# Minibinder variants against Aste57867_10772

The target is the Aste57867_10772 protein from Saprolegniaceae.

Target sequence: MFGRRVWTTRLFSSRISIPVRQSGGTTPRKRSVQPLLRPEQFNALSATFLDRVEQAIEPLHPPMNEVFRVTRASNPDSLTIALAAHEFTLQVLGKRQKIELVSPISGSRTYIYNTKTTRWEDETDAHDIEGLLTRDLMRLCSGVPGF

Starting binder: SDAEEFLNLTEKFLKKIKELHKKGKLTKKQLKKYFRALAKAVKFLFDYLGEDSSKYMKKLKKLEEGGASADKQLKAIEKALKKLRKIIKKQQ

Here is the predicted structure of the unmutated complex.
């Protein structure tokens, strides 16, 4: 009954299959290769990703959505997307080399950079952060993010 | 289905663009960005459904590069979305 595979893969340029779901009560095994990135490399990749998000959501600003505001902050590098009654936050977790997304629909999710796919992927089920952002934003406001 | 939901949301986006354009509220740069986002959504839907998008994507690219009017580009997007809805109905 999991017909949402398209929303958990990268939109527009992704052909990667959705990860297989395990039924039952056992914790999913994590075998993903997570090469340590040099701090400089991680900082560049994460900052580039937040820049990419800012650019992708540009079509969502007024007049497309009357209440839509984006705030970029540093220390830690973060992005806040405020809609009328909803808020998304993206926060770089430098020490852990991760990005945390808090979505009004999907809750808190944590992403790691996969050097093989060049994507930020959820650490538990490997879905692409861009696909989830696109789905959740389209459900809450007008417009299609341009990732 | 997920495809139908995405199509419905894309059509909602198109409808809003038409409203804002009719009201004179959109610049040419804003329209260009909206058309690019719509084209990406169209390509994604064709790819998701396992259908060939090349005819529609080629036309959209030619219209954009040729500086076609907003109305002409909107019509081309509408045609692609109508085709996509037919495809979804057939697969159900």
């Amino acid at each position: 009954m999991f017909g949402r595979r398209v929303w958990t893969t990268r939109l527009f340029s992704s052909r990667i299959s959705i990860p297989v779901r395990q039924s039952g009560g056992t914790t999913p095994r994590k075998r993903s290769v997570q090469p340590l990135l040099r701090p400089e490399q991680f900082n560049a990749l994460s900052a580039t990703f937040l820049d990419r998000v800012e650019q992708a959501i540009e079509p969502l600003h007024p007049p497309m959505n009357e209440v839509f505001r984006v705030t970029r902050a540093s220390n830690p590098d973060s992005l806040t997307i405020a809609l009328a009654a909803h808020e998304f936050t993206l926060q770089v977790l430098g020490k852990r080399q991760k990005i945390e997304l808090v979505s009004p629909i999907s809750g808190s999710r944590t992403y790691i950079y996969n050097t093989k796919t060049t994507r930020w992927e959820d650490e538990t089920d490997a879905h692409d952060i861009e696909g989830l952002l696109t789905r959740d934003l389209m459900r809450l406001c007008s417009g299609v993010p341009g990732f | 289905s997920d495809a139908e939901e995405f199509l419905n949301l894309t059509e909602k986006f198109l409808k809003k663009i038409k409203e804002l354009h009719k009201k004179g509220k959109l610049t040419k740069k804003q329209l260009k960005k909206y058309f690019r986002a719509l084209a990406k959504a169209v390509k994604f839907l064709f790819d998701y459904l396992g259908e060939d998008s090349s005819k529609y994507m080629k036309k959209l690219k030619k219209l954009e590069e040729g500086g076609a009017s907003a109305d002409k580009q909107l019509k081309a997007i509408e045609k692609a979305l109508k085709k996509l809805r037919k495809i979804i109905k057939k697969q159900q």

All structures and binding effects here are model predictions, so experiments might show something different.

## The surface around target M64

What happens when the starting binder, the first baseline, takes F13M, L20Q and Q30M?

The step is predicted to weaken binding greatly. On helix 1, M13 keeps the phenylalanine's contacts with target M64, G143 and V144, but polar Q20 gives up the leucine's hold on target P63 and M64. On helix 2, M30 settles against target P63, and the binder shifts. A poorer hydrophobic fit along helix 1 may be responsible.

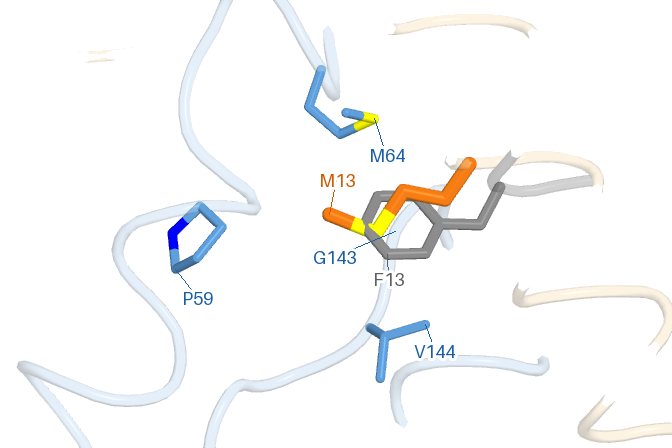
F13M beside target P59, M64, G143 and V144, with the old side chain gray, the new one orange and target residues blue. In every panel, a dashed line is a polar contact in that particular model; only those that persist from model to model count as bonds in the text.

How do F6W, F13W and the loop swap G24K fare?

They bring a large predicted loss. Binder F6 originally rests against target W7, L11 and M138, while G24 has no lasting contact. The variant cannot be placed reliably, so its contacts are unknown, though the tryptophans may be too bulky.

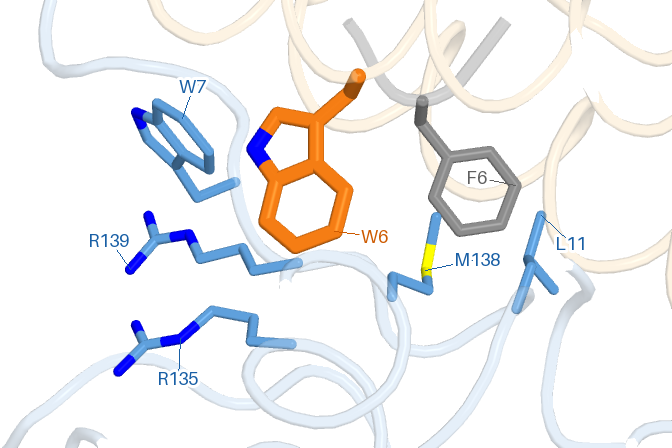
F6W with target W7, L11, R135, M138 and R139.

What do L26K and K33Q do?

Predicted binding stays about the same, and the baseline is kept. In the binder's loop, K26 loses the leucine's faint touch on target P63. On helix 2, neutral Q33 gives up a salt bridge to target E58 and only grazes E58 and P59 as the binder shifts. That charge pair appears dispensable.

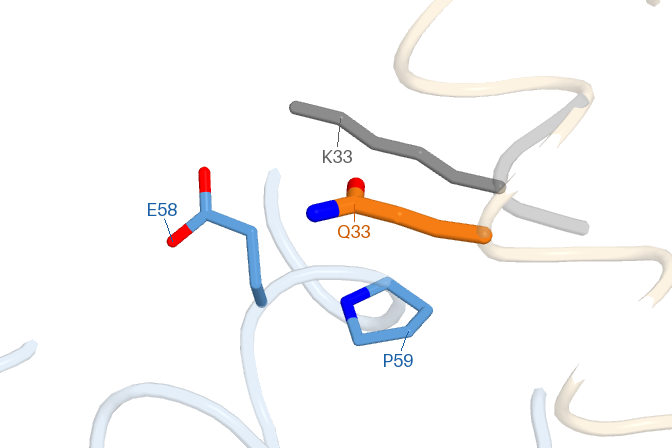
K33Q with target E58 and P59.

## Helix 1 and the charged contacts

What follows from F6D, F13L and D47K?

The predicted effect is strongly negative, and no dependable bound arrangement emerges. Binder D47 has no steady contact to lose, whereas F6 and F13 both cover nonpolar target surface. Putting a charge in place of one ring and shrinking the other plausibly undermines that coverage.

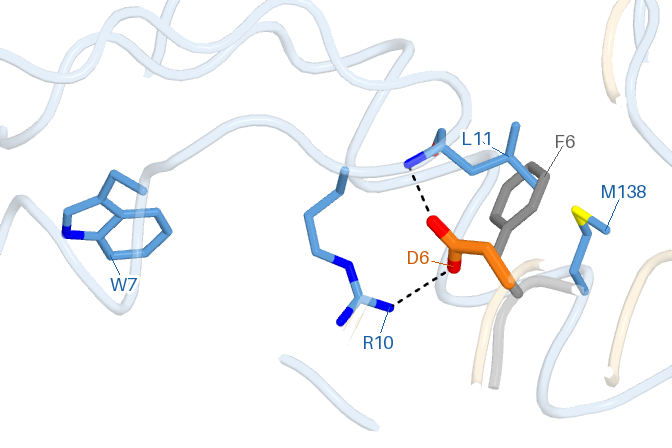
F6D with target W7, R10, L11 and M138.

How does helix 1 respond to E5D and K16I?

A large predicted loss follows. Aspartate keeps the charge of binder E5 but is shorter, and the salt bridge to target R139 disappears. Binder I16 still meets target M64, but the pose moves and binder L20 loses that methionine. Reach may matter at position 5, although neither swap is tested alone.

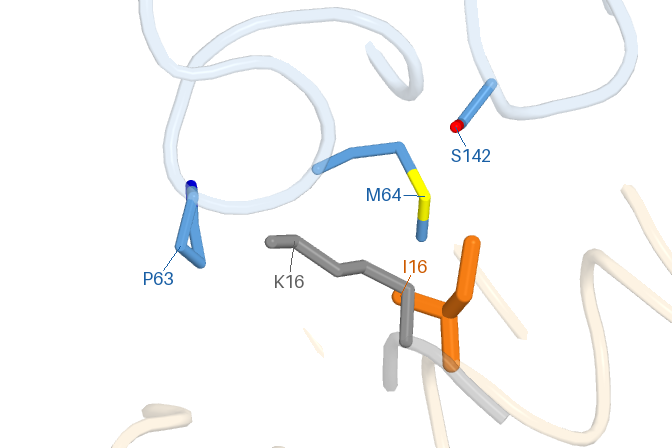
K16I with target P63, M64 and S142.

What about I17S together with K33H?

This step is predicted to strengthen binding and becomes the baseline. Binder residue 17 only brushes target M64 before and after, and H33 lies against target E58 without the salt bridge. Elsewhere, binder F6 reaches target V144, while binder K16 and Q30 form hydrogen bonds to the backbone of target M64 and P62, respectively. The benefit may therefore be indirect, through better seating.

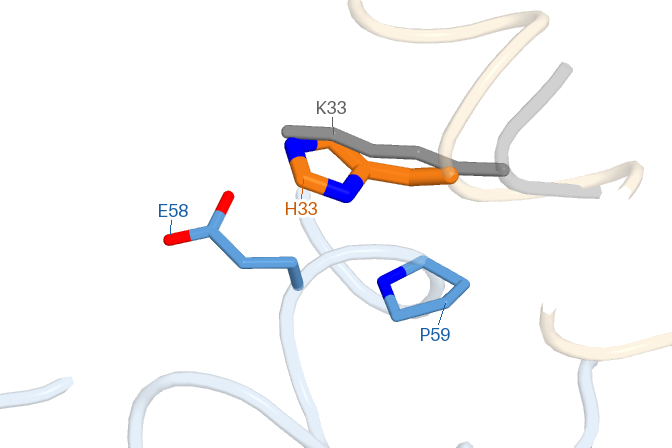
K33H with target E58 and P59.

What if H33K restores the lysine, alongside L26A and Q73A?

The predicted effect is roughly neutral, so the baseline stands. The salt bridge to target E58 returns, the smaller A26 nearly loses target P63, and binder position 73 stays out of contact. The binder shifts, shedding the contacts just gained by F6, K16 and Q30. These changes may offset each other.

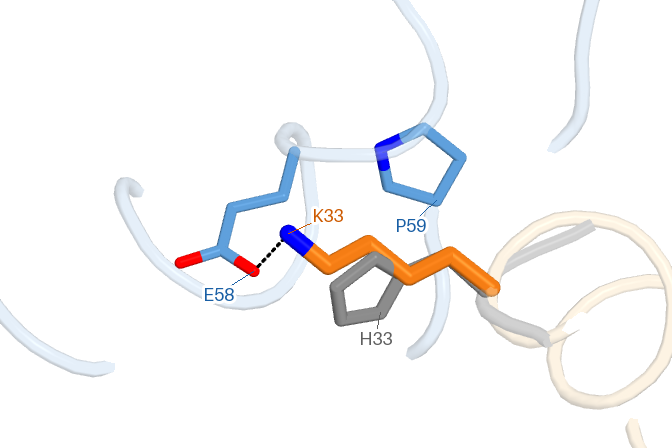
H33K with target E58 and P59, the old binder laid onto the new pose.

## The target loop from S142 to F147

What is the effect of D2S, F13L and F44V?

Binding is predicted to weaken sharply. In the baseline, binder D2 has no stable partner, F13 covers target M64, G143 and V144, and F44 on helix 2 meets target L11 and F12. The variant's placement is uncertain, but shrinking both aromatic side chains probably removes too much hydrophobic contact.

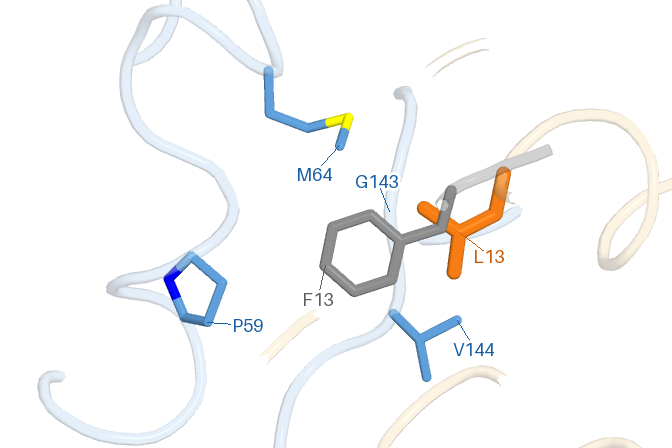
F13L with target P59, M64, G143 and V144.

Where do K25V and K40A lead?

They lead to a predicted loss. Binder loop position 25 skims target P63 either way. K40 on helix 2 lies along target G146 and F147 and hydrogen-bonds to the G146 backbone, all of which the short alanine gives up. That seems the likelier cause, even though the shifted binder brings its F44 against target I16.

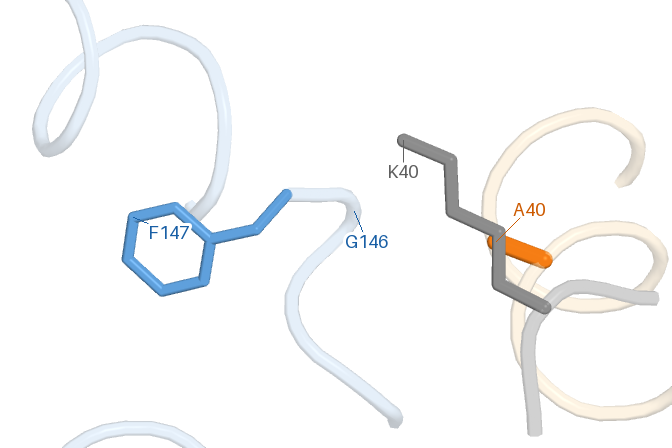
K40A with target G146 and F147.

How does F13L do when paired with Y48I?

The predicted loss is large. Binder L13 touches the same target residues as the phenylalanine, and I48 grazes target W7 where the tyrosine had no steady contact. The binder moves, however, separating its F6 from target V144 and breaking its Q30 hydrogen bond. Leucine may fill the site less well than a flat ring.

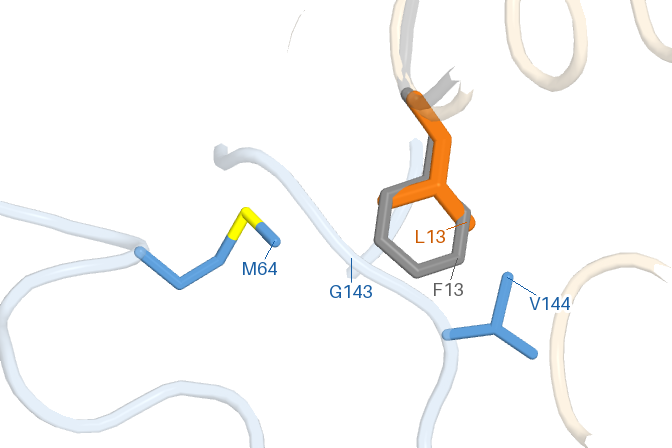
F13L with target M64, G143 and V144, the old binder laid onto the new pose.

And what of F13Q with K25E?

The predicted effect is negative. Binder Q13 leaves target M64, lies along target S142 to V144 and hydrogen-bonds to the G143 backbone, while position 25 remains marginal. In the shifted pose, binder K16 and Q30 lose their hydrogen bonds. The new polar contact apparently cannot replace what the ring provides.

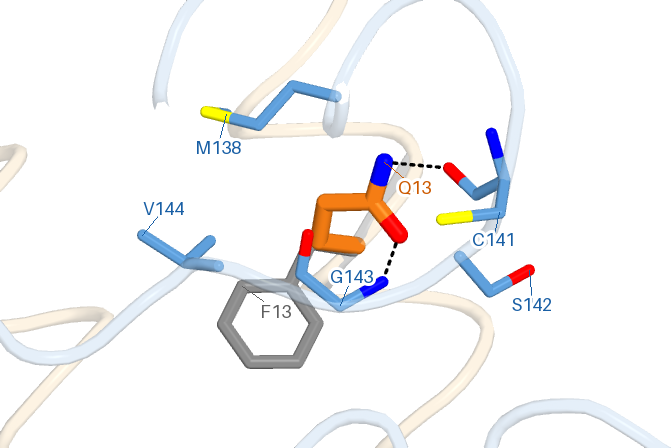
F13Q with target M138 and C141 to V144, the old binder laid onto the new pose.

What comes of D2L, F13Y and K25L?

Together they are predicted to weaken binding substantially. Binder L2 and L25 only brush target R139 and P63, respectively, and Y13 retains the phenylalanine's partners. As the pose shifts, target V144 gains binder A37 but loses F6. The added hydroxyl may be awkward to bury, but the contacts do not explain so large an effect.

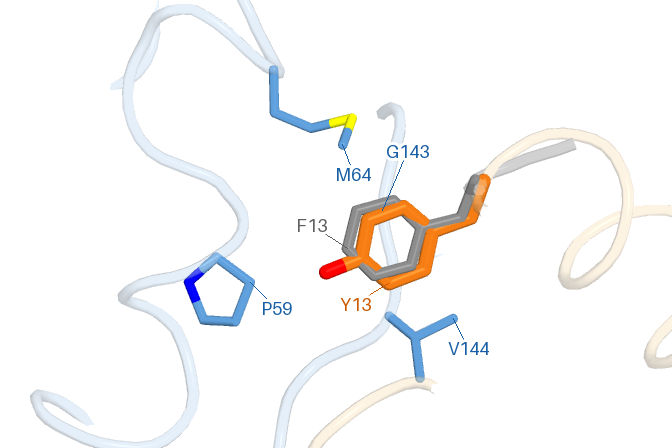
F13Y with target P59, M64, G143 and V144.

## Helix 2 and the surface near target W7 and M138

How does helix 2 take H33D, A41Y and Y48V?

The result is a large predicted loss. Where binder A41 scarcely reaches target V144, Y41 meets target I16, T134, M138 and V144, and V48 picks up target I18. However, D33 barely reaches the like-charged target E58, and binder F6 loses target F12 and V144. Charge repulsion or the tyrosine's bulk may displace the binder, outweighing the added contacts.

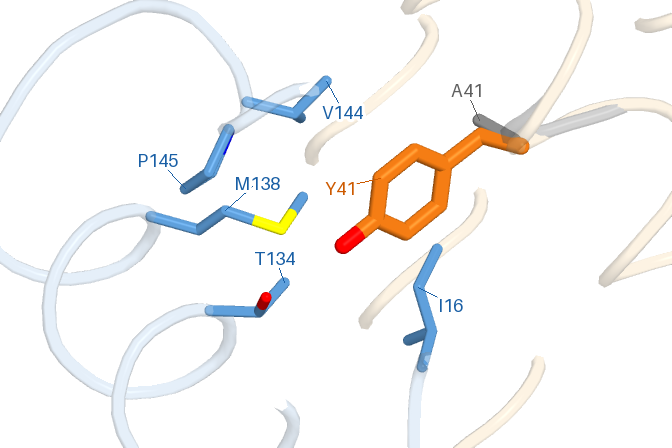
A41Y with target I16, T134, M138, V144 and P145, the old binder laid onto the new pose.

What do L9Y, Q30H and F44M change?

They give a predicted gain, and all are carried into the baseline. On helix 1, Y9 keeps the leucine's contact with target M138 and adds R139, whose long side chain can suit an aromatic neighbor. H30 trades the hydrogen bond to target P62 for contact with the P63 ring. Flexible M44 meets target W7, whereas the phenylalanine met L11 and F12.

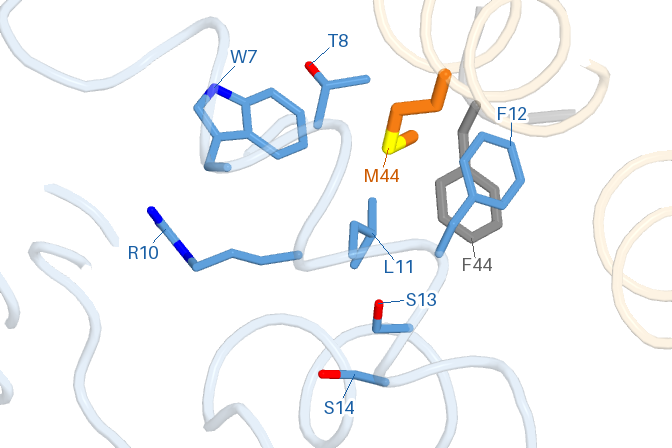
F44M with target W7, T8, L11, F12 and neighboring residues.

What if Y9L and M44F are swapped back while H30 stays?

This step is predicted to weaken binding. Binder L9 keeps target M138 but loses R139, and F44 rests against target W7 and L11. Y9, M44 or both therefore appear to contribute, though their shares cannot be separated.

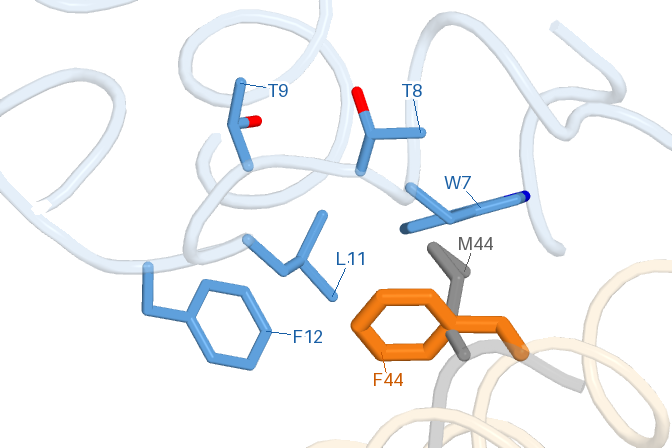
M44F with target W7, T8, T9, L11 and F12.

## The target's prolines P59 and P63

How do the binder swaps S17N, L20Y and A37I turn out?

Their predicted effect is strongly negative. In the baseline, binder S17 grazes target M64, L20 covers target P63 and M64, and A37 sits against target P59. The variant has no trustworthy pose to compare. Every swap adds bulk, so crowding is a reasonable guess.

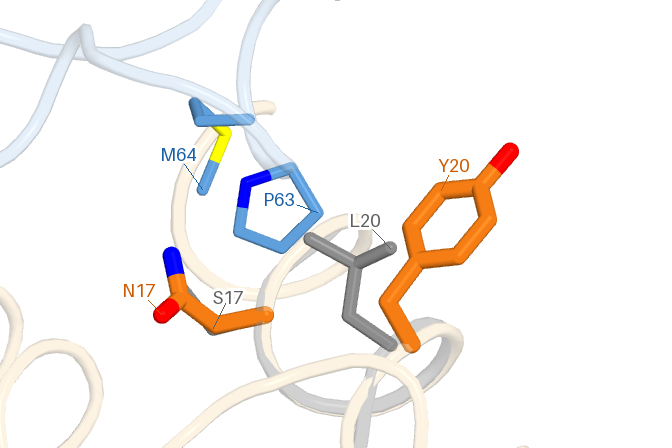
L20Y and S17N with target P63 and M64, the variant laid onto the earlier design's pose.

## The whole interface

The best design carries I17S and K33H together with L9Y, Q30H and F44M, a large predicted gain over the start.

Its sequence: SDAEEFLNYTEKFLKKSKELHKKGKLTKKHLKHYFRALAKAVKMLFDYLGEDSSKYMKKLKKLEEGGASADKQLKAIEKALKKLRKIIKKQQ

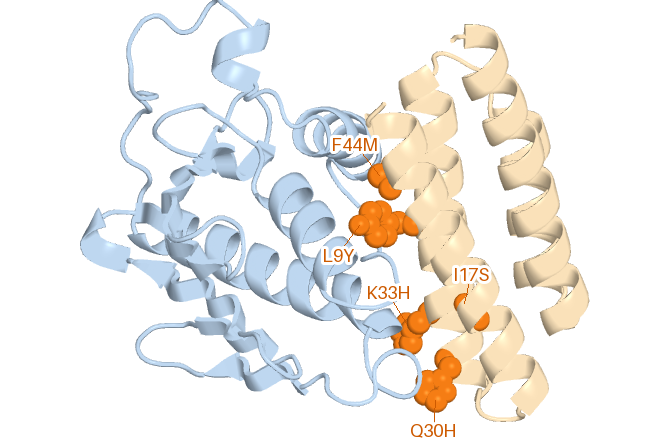
The final complex, with the target pale blue, the binder pale orange and side chains that differ from the start as orange spheres.

What does this target want from a binder?

The predictions favor a largely hydrophobic face on helix 1: F6 against target F12, M138 and V144, F13 against target M64, G143 and V144, and L20 against target P63 and M64. Every variant replacing F13 fares worse, although each carries other swaps too. Around this face they favor long charged side chains, with binder E5 reaching target R139, and K16 and K40 bonding to the target backbone at M64 and G146.

Binder Y9 and M44 are favored as a pair, and Y34 and the small A37 cover target P59. Position 33 seems to need no salt bridge. The predictions argue against shrinking or enlarging the central phenylalanines, shortening binder E5 or K40, placing an acid beside target E58, or adding bulk at binder positions 20, 37 and 41.